User: What surface of Tubulin-specific chaperone A from Psoroptidia does this 65-residue minibinder cover?

Target: MSDPKINQIRIRTGVLKRSIKEKQSYEQELIRESERLNKMRELQKDEYEINKQQEIINETAMLLPDCQKRITAAYHDLQQLVEGMGEDYAENEIYLAAKALLQESSIP

Starting binder: NPDLSGFSSEELRRMLAIVEAAIEATTQRINGGGDYDDETLARFFKVLLDLRKMELRIEEALEAQ

The two are predicted to dock like this:
Amino acid sequence: MSDPKINQIRIRTGVLKRSIKEKQSYEQELIRESERLNKMRELQKDEYEINKQQEIINETAMLLPDCQKRITAAYHDLQQLVEGMGEDYAENEIYLAAKALLQESSIP
Amino acid sequence: NPDLSGFSSEELRRMLAIVEAAIEATTQRINGGGDYDDETLARFFKVLLDLRKMELRIEEALEAQ
């Protein structure tokens, strides 16, 4: 068995990375859905079709707060693990990657 | 959008459990799996998006009852 603390950090770093990517993916989808609505208005689609597309946009947007909650939770989980590490890990690649990710994704 | 108004509360809860299990399984594959290329990862996130929207619709249908 490898070092359990480093393995936990590796796993939690992955969770944070993927949570961030998930939110970004939904934000990109929201942009595409909004562009589709703009085209539908330009083509003078009827109100029923416009309202359906608006509902699609609203549903995607409603998922973003939960995505942020999962990012925040994953961030704090990783932060606690990293802060619990002693100075003996200061040159460990997994530990350094986790610290870099935490700095890049600072939660306001 | 599927019409959920014809389902009983018991049926909706069973459907919710299935959807939530699928979300968990997909999430575990993304987080515990190997290195996926960007295209494959995007497909997984699309699956998650669809599942999370279905979860929201089922939850709303349960609240309406």
């Amino acid at each position: 068995m490898s070092d359990p603390k480093i393995n936990q950090i590796r796993i939690r770093t992955g969770v944070l990375k993927r949570s961030i990517k998930e939110k970004q993916s939904y934000e990109q989808e929201l942009i595409r859905e909004s562009e589709r609505l703009n085209k539908m208005r330009e083509l003078q689609k009827d109100e029923y079709e416009i309202n359906k597309q608006q509902e699609i946009i609203n549903e995607t947007a409603m998922l973003l707060p939960d995505c942020q909650k999962r990012i925040t939770a994953a961030y704090h989980d990783l932060q606690q693990l990293v802060e619990g590490m002693g100075e003996d890990y200061a040159e460990n690649e997994i530990y350094l990657a986790a610290k870099a990710l935490l700095q890049e994704s600072s939660i306001p | 959008n599927p019409d959920l108004s014809g389902f009983s509360s018991e049926e909706l809860r069973r459907m919710l459990a299935i959807v939530e299990a699928a979300i968990e399984a997909t999430t575990q594959r993304i987080n515990g799996g190997g290195d996926y290329d960007d295209e494959t990862l995007a497909r997984f996130f699309k699956v998650l998006l669809d599942l999370r929207k279905m979860e929201l619709r089922i939850e709303e249908a349960l609240e309406a009852q």

Reply: It covers a helical surface where the target's Y26, M62 and L63 lie among acidic residues, including E22, E33 and E59, and the basic R18, K21 and R70. Binder helix 2 supplies most contacts, while the end of helix 1 meets target V15 and R18. All structures and mutation effects here are computed rather than measured. Each variant is compared with its parent, the best design so far.

User: How do Y36D, L48S and E60R affect the starting binder?

Reply: This variant probably outperforms it and becomes the parent. On helix 2, L48 only grazes target E22 and Y26, whereas serine's small hydroxyl group hydrogen-bonds to both. R60 rests against target M62, which glutamate hardly reaches, and loop position 36 makes no lasting contact either way. Binder R52 also trades its hydrogen bond to target Y26 for a salt bridge with D66. No single mutation can take the credit.

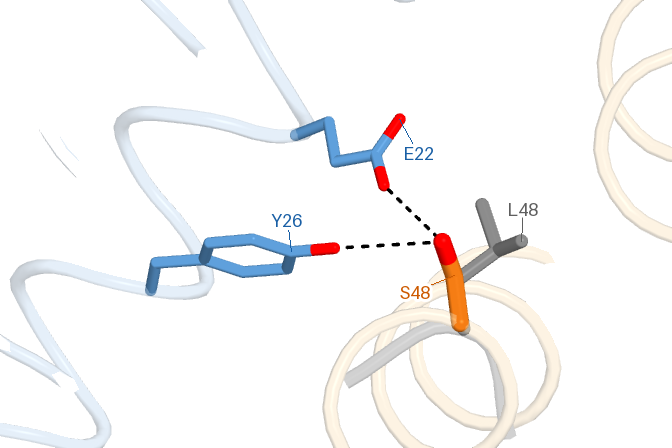
L48S beside target E22 and Y26, with the old side chain gray, the new one orange and target residues blue. In every panel, a dashed line is a polar contact in that particular model; a bond that most other predictions lack is treated as absent in the text.

User: Is the I30R, G33T, K53L variant predicted to be the better binder?

Reply: No, it is predicted to be far worse. On helix 2, K53 pairs with target E33 and hydrogen-bonds to T60; leucine can do neither and simply lies against target E59 and L63. Position 30 in helix 1 lets go of target R18, loop position 33 stays unengaged, and the binder shifts. Losing these polar anchors plausibly matters.

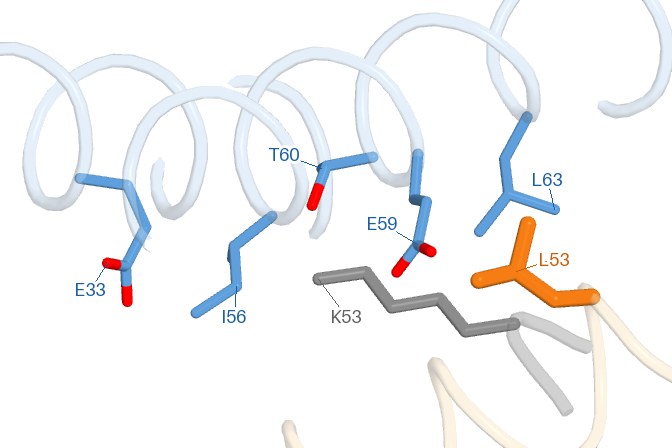
K53L with target E33, I56, E59, T60 and L63.

User: Are L41Y and L49Q likely to make the binder stickier?

Reply: No, it is predicted to be far less sticky. In the parent's helix 2, L41 brushes target R18 and K21, while L49 sits against target Y26 and E29. The variant cannot be placed reliably, so its contacts are unknown. Polar glutamine may be a poor partner for the tyrosine ring.

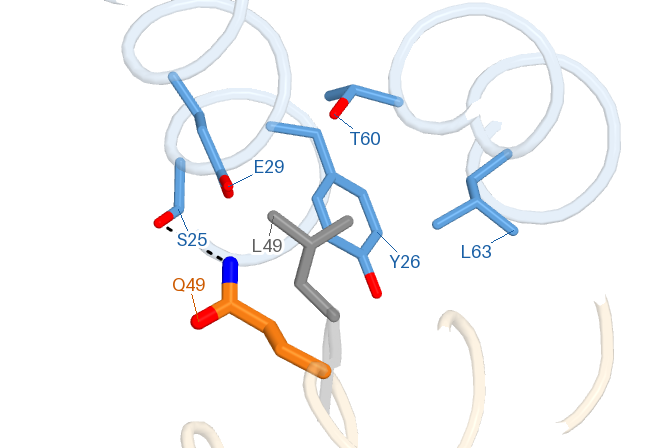
L49Q with target S25, Y26, E29, T60 and L63.

User: Do R52D and K53H strengthen the binder's hold?

Reply: No, predicted binding gets much weaker. These helix 2 neighbors normally form salt bridges, R52 with target E22 and D66, and K53 with target E33. No dependable arrangement emerges for the variant. Aspartate reverses one charge and histidine largely removes the other, which probably suits this acidic patch poorly.

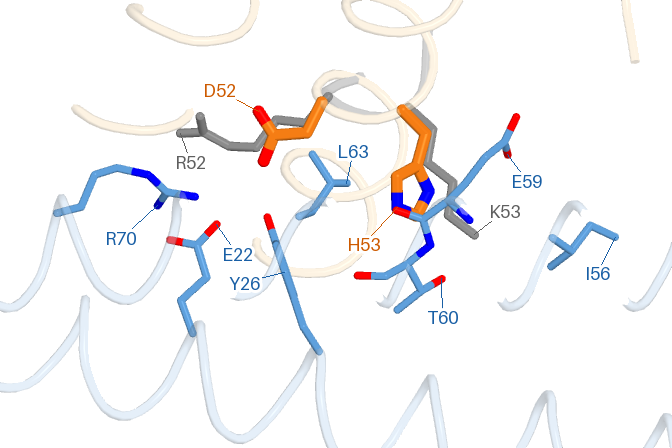
R52D and K53H laid onto the parent's pose, near target E22, Y26, E59 and T60.

User: How does S48D with R52S compare with the parent?

Reply: It probably underperforms by a wide margin. D48 keeps the hydrogen bond to target Y26 and gains a salt bridge with R70, but puts negative charge beside target E22. S52 still touches target L63 but lacks arginine's bridges to E22 and D66. The new ion pair apparently cannot compensate.

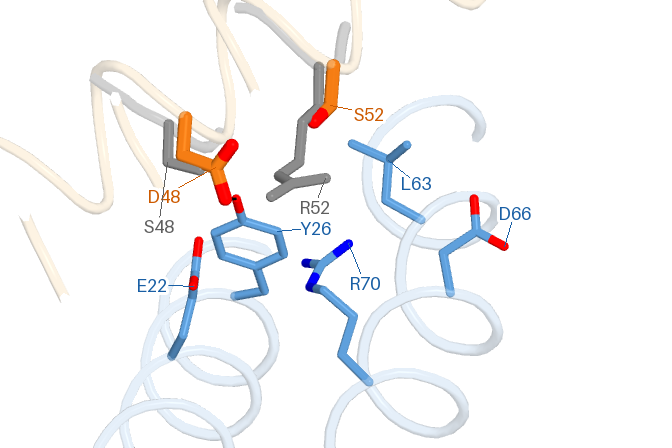
R52S and S48D with target E22, Y26, L63, D66 and R70.

User: Is a variant with L49V, R52E and L56M predicted to bind better?

Reply: No, the prediction is far worse, with no trustworthy binding geometry. Glutamate would face target E22 and D66, arginine's former partners, so repulsion is a reasonable suspect. The parent's L49 against target Y26 and its L56, further along helix 2, against target M62 also change.

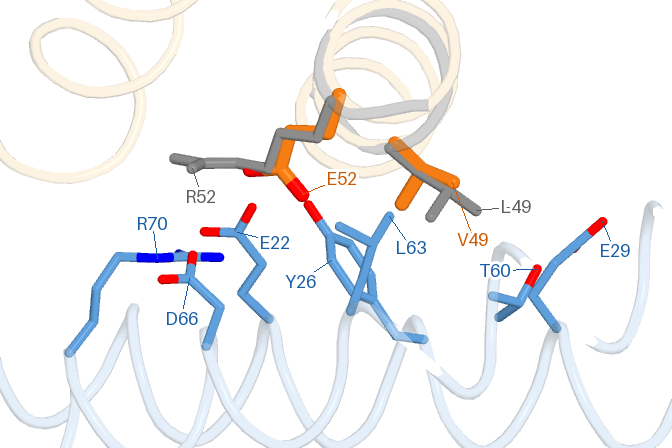
R52E and L49V laid onto the parent's pose, near target E22, Y26, E29 and D66.

User: Would R52T, L56F and R57L make it stickier?

Reply: No, it is expected to be much less sticky. Helix 2 gives up the charges linking R52 to target E22 and D66, and R57 to target E59. Whether phenylalanine could replace leucine against target M62 is unclear, because the variant's placement is uncertain.

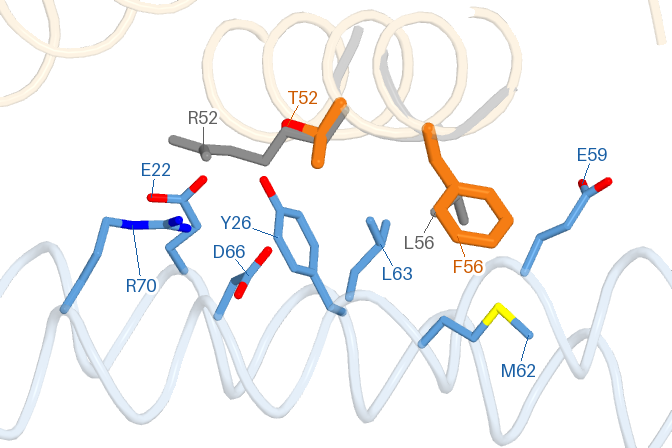
R52T and L56F with target E22, E59, M62 and D66.

User: Do K53E and L56Y tighten the hold?

Reply: No, modelled binding weakens sharply, and the binder finds no settled position. An acid replaces the lysine lying by target E33 and E59, probably turning attraction into repulsion. Tyrosine adds bulk where leucine meets target M62, but its effect cannot be separated.

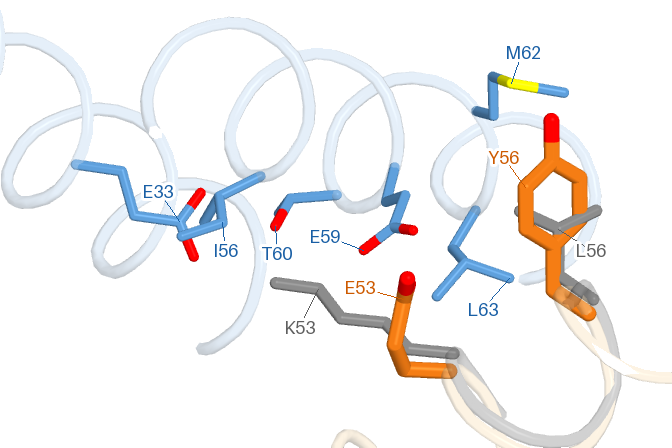
K53E and L56Y laid onto the parent's pose, near target E33, E59 and M62.

User: What do I30W, G34D and F45K do relative to the parent?

Reply: The variant probably falls far short. On helix 2, F45 spreads across target K21, E22 and S25, whereas lysine reaches only S25. W30 still touches target R18 but loses the backbone hydrogen bond, and loop position 34 goes from skimming R18 to no stable contact. Binder S48 also loses its bond to target E22. Removing the broad aromatic face may contribute.

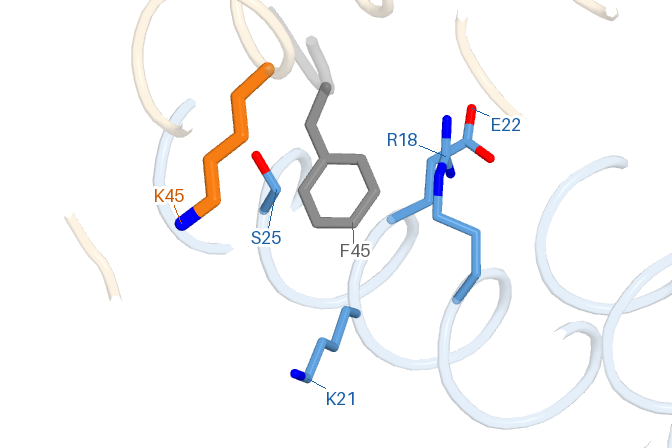
F45K with target R18, K21, E22 and S25.

User: Is S48P with R52G predicted to be an improvement?

Reply: No, it is predicted to be much worse. Proline loses serine's hydrogen bonds to target E22 and Y26, and glycine loses arginine's salt bridges, scarcely reaching target L63. Both also tend to destabilize helices. New contacts elsewhere, including binder R60 pairing with target E59, appear insufficient.

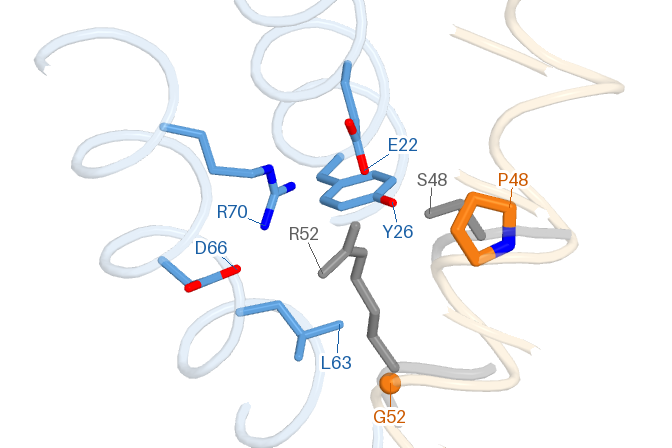
R52G and S48P with target E22, Y26, L63, D66 and R70.

User: Are N31D, R52I and K53I likely to add stickiness?

Reply: No, predicted stickiness drops steeply, and the new contacts cannot be assigned. In the parent, N31 on helix 1 touches target V15 and makes a backbone hydrogen bond to R18. Isoleucines cannot reproduce the salt bridges of binder R52 and K53, a plausible cause, though N31D may contribute.

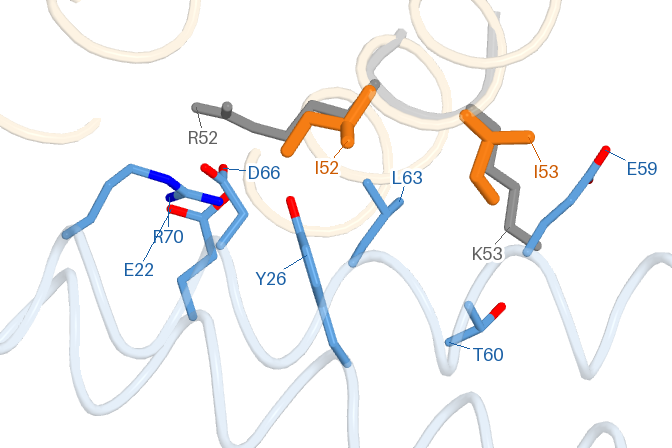
R52I and K53I laid onto the parent's pose, near target E22, E59, T60 and D66.

User: Does combining I30L, K53E and L56M strengthen binding?

Reply: No, computed binding is far weaker, with no convincing fit. Binder positions 30 and 56, which meet target R18 and M62 respectively in the parent, stay hydrophobic. Charge reversal opposite target E33 is the more drastic change and recurs from an earlier poor variant, making it the likelier culprit.

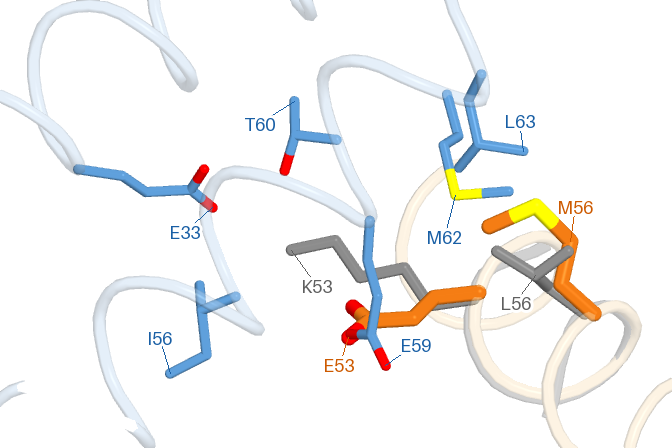
K53E and L56M laid onto the parent's pose, near target E33, E59 and M62.

User: How does K46L with L49Q fare against the parent?

Reply: It probably does far worse, and its position on the target is unresolved. K46 on helix 2 has only a glancing contact with target E29, while L49 nestles against target Y26 and E29. Suspicion again falls on glutamine, although neither variant carrying it isolates it.

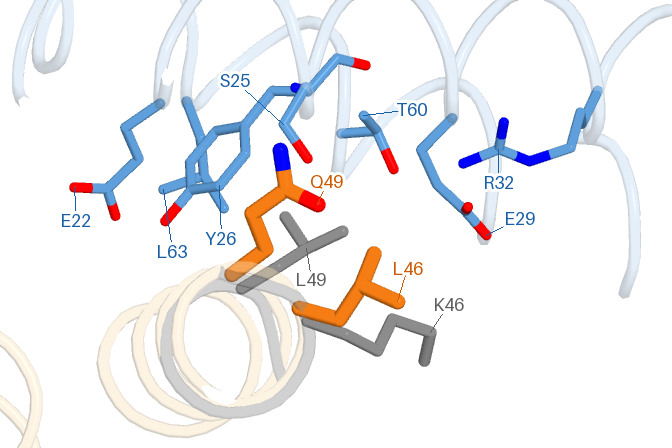
L49Q and K46L laid onto the parent's pose, near target Y26, E29 and R32.

User: Is the S48V, L49R, R52Q variant the better binder?

Reply: No, it is predicted to be far worse and cannot be positioned with confidence. Valine lacks the hydroxyl that bonds to target E22 and Y26, arginine puts a charge where leucine meets the Y26 ring, and glutamine cannot form salt bridges with target E22 or D66. Any of these could matter.

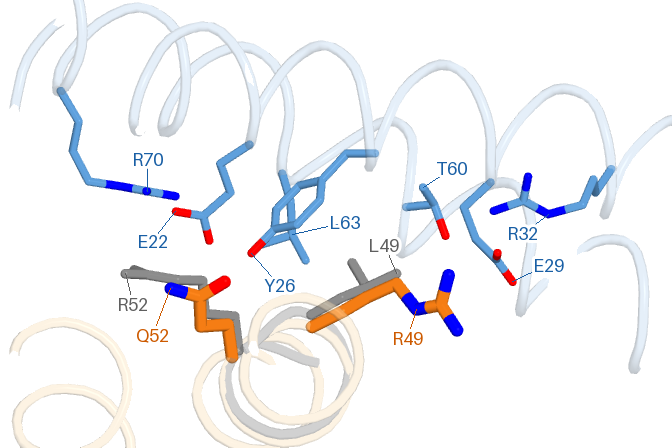
R52Q and L49R laid onto the parent's pose, near target E22, Y26, E29 and L63.

User: Might F45D, K53H and R57G make the binder stickier?

Reply: No, it is predicted to be far less sticky, without a well-defined complex. Aspartate replaces the ring covering target K21, E22 and S25, and the binder gives up the basic side chains paired with target E33 and E59. The damage may be spread along helix 2.

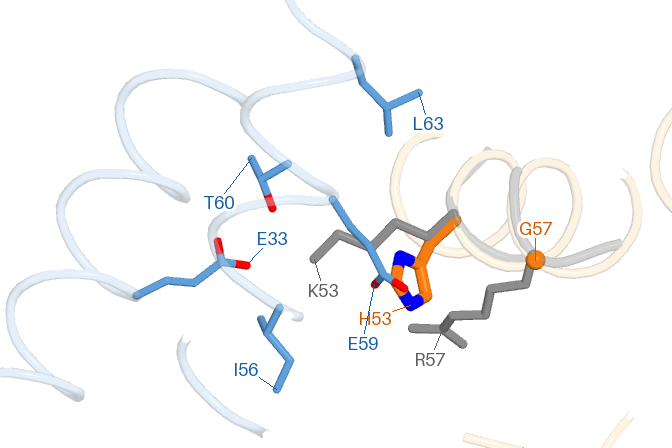
K53H and R57G laid onto the parent's pose, near target E33, E59 and T60.

User: Do L49I and R52P improve the grip?

Reply: No, the expected grip is much weaker, and no reliable bound structure results. Proline removes arginine's bridges to target E22 and D66 and may distort helix 2. That leaves open whether isoleucine alone could stand in for leucine against target Y26 and E29.

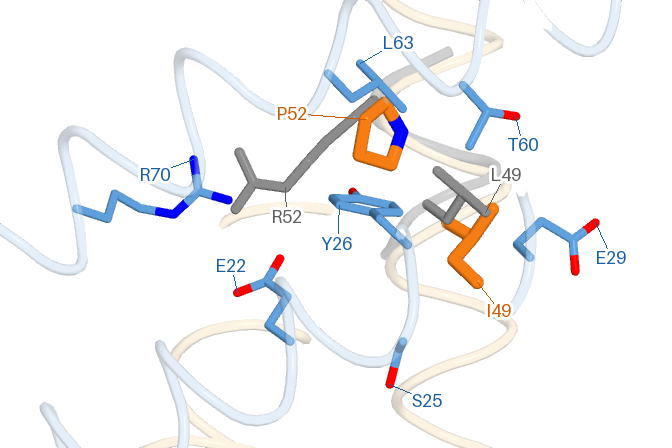
L49I and R52P with target E22, Y26, E29 and L63.

User: How do R52K and R60K measure up?

Reply: The variant probably matches the parent, which is kept. Lysine at binder position 52 retains the salt bridge to target E22 and contact with L63, and hydrogen-bonds to Y26, though the D66 bridge disappears. Binder K60 leaves target M62, while binder D38 gains a salt bridge with target K21. This suggests that positive charge at 52 matters more than arginine's particular shape.

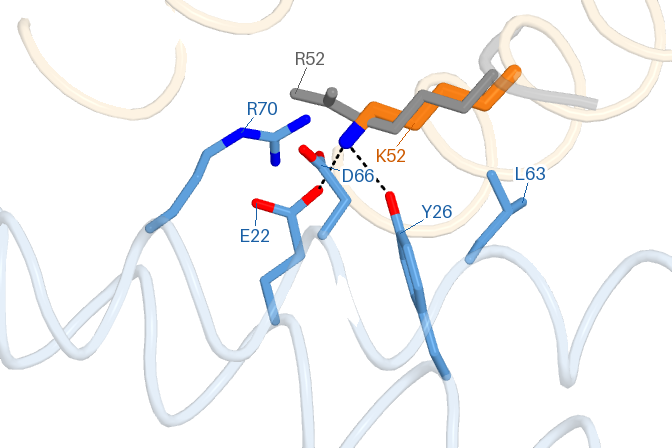
R52K with target E22, Y26, L63, D66 and R70.

User: Is G33T with L49F predicted to bind better?

Reply: Yes, it is predicted to be better and becomes the parent. F49 keeps leucine's contacts with target Y26 and E29 and extends to T60 and L63, so the larger ring seems to fill the space between target helices. In the binder's loop, previously unengaged position 33 gains a backbone hydrogen bond to target R18, and D35 engages target K17 and K21. Binder N31 leaves target V15, and binder K53 loses its packing against target T60. Either mutation, or both, could drive the gain.

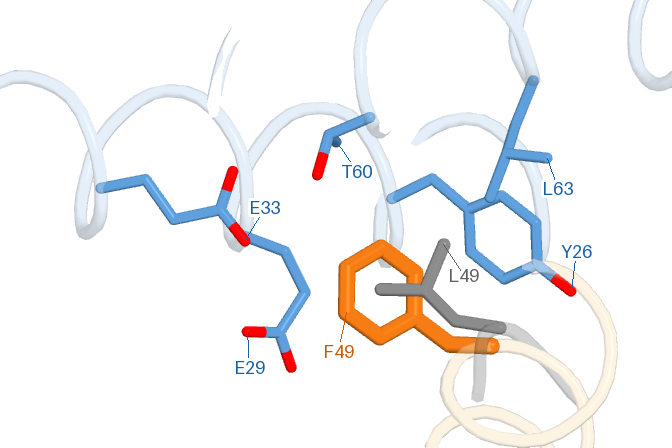
L49F with target Y26, E29, E33, T60 and L63.

User: Are I30V and F45Y likely to make this parent stickier?

Reply: No, the variant is predicted to be less sticky. V30 preserves the contacts with target R18. Y45 still covers target K21, E22 and S25 and adds a hydrogen bond to the R18 backbone. Binder D35 gains a salt bridge with target R18, while binder R52 loses its bridge to target D66. Since the lysine variant tolerates that loss, the contacts do not clearly explain the decline.

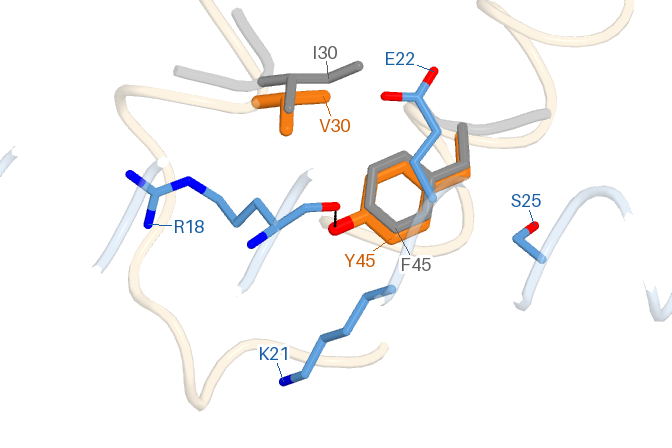
F45Y and I30V with target R18, K21, E22 and S25.

User: Which design comes out best overall?

Reply: The one carrying Y36D, L48S and E60R together with G33T and L49F. It is predicted to bind far better than the starting design, with a confidently modelled interface.

Final binder: NPDLSGFSSEELRRMLAIVEAAIEATTQRINGTGDDDDETLARFFKVSFDLRKMELRIERALEAQ

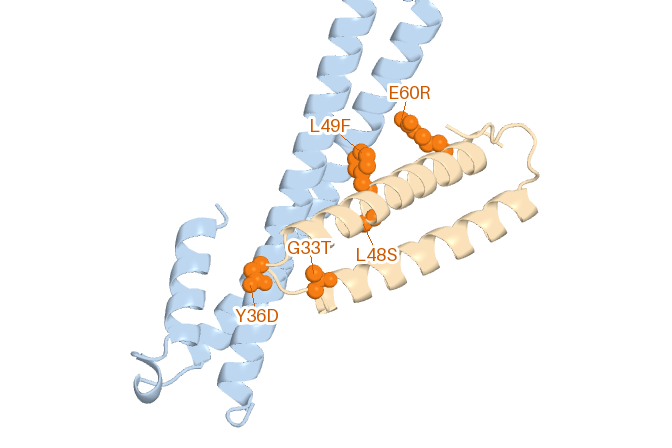
The whole final complex, with the target pale blue, the binder pale orange and side chains that differ from the start as orange spheres.

User: What does this target want from a binder?

Reply: The predictions favor a helix that combines positive charges with aromatic packing. In the final binder, R52 pairs with target D66, K53 with target E33 and E59, R57 with target E59, and R60 with target E55 and E59. Lysine appears tolerable at 52 and 60.

For packing, they favor binder F45 across target K21, E22 and S25, and F49 between target Y26 and L63, with L56 retained against target M62. A small hydroxyl side chain at binder position 48 suits target E22 and Y26. The target's basic K17, R18 and K21 are met by backbone hydrogen bonds involving binder I30, N31 and T33, and by the acidic D35 and D38.

The predictions disfavor variants that remove or reverse the charge at binder positions 52 or 53, put polar or charged side chains at 45 or 49, or introduce proline or glycine into helix 2. Because every variant combines mutations, these preferences for individual positions remain inferences.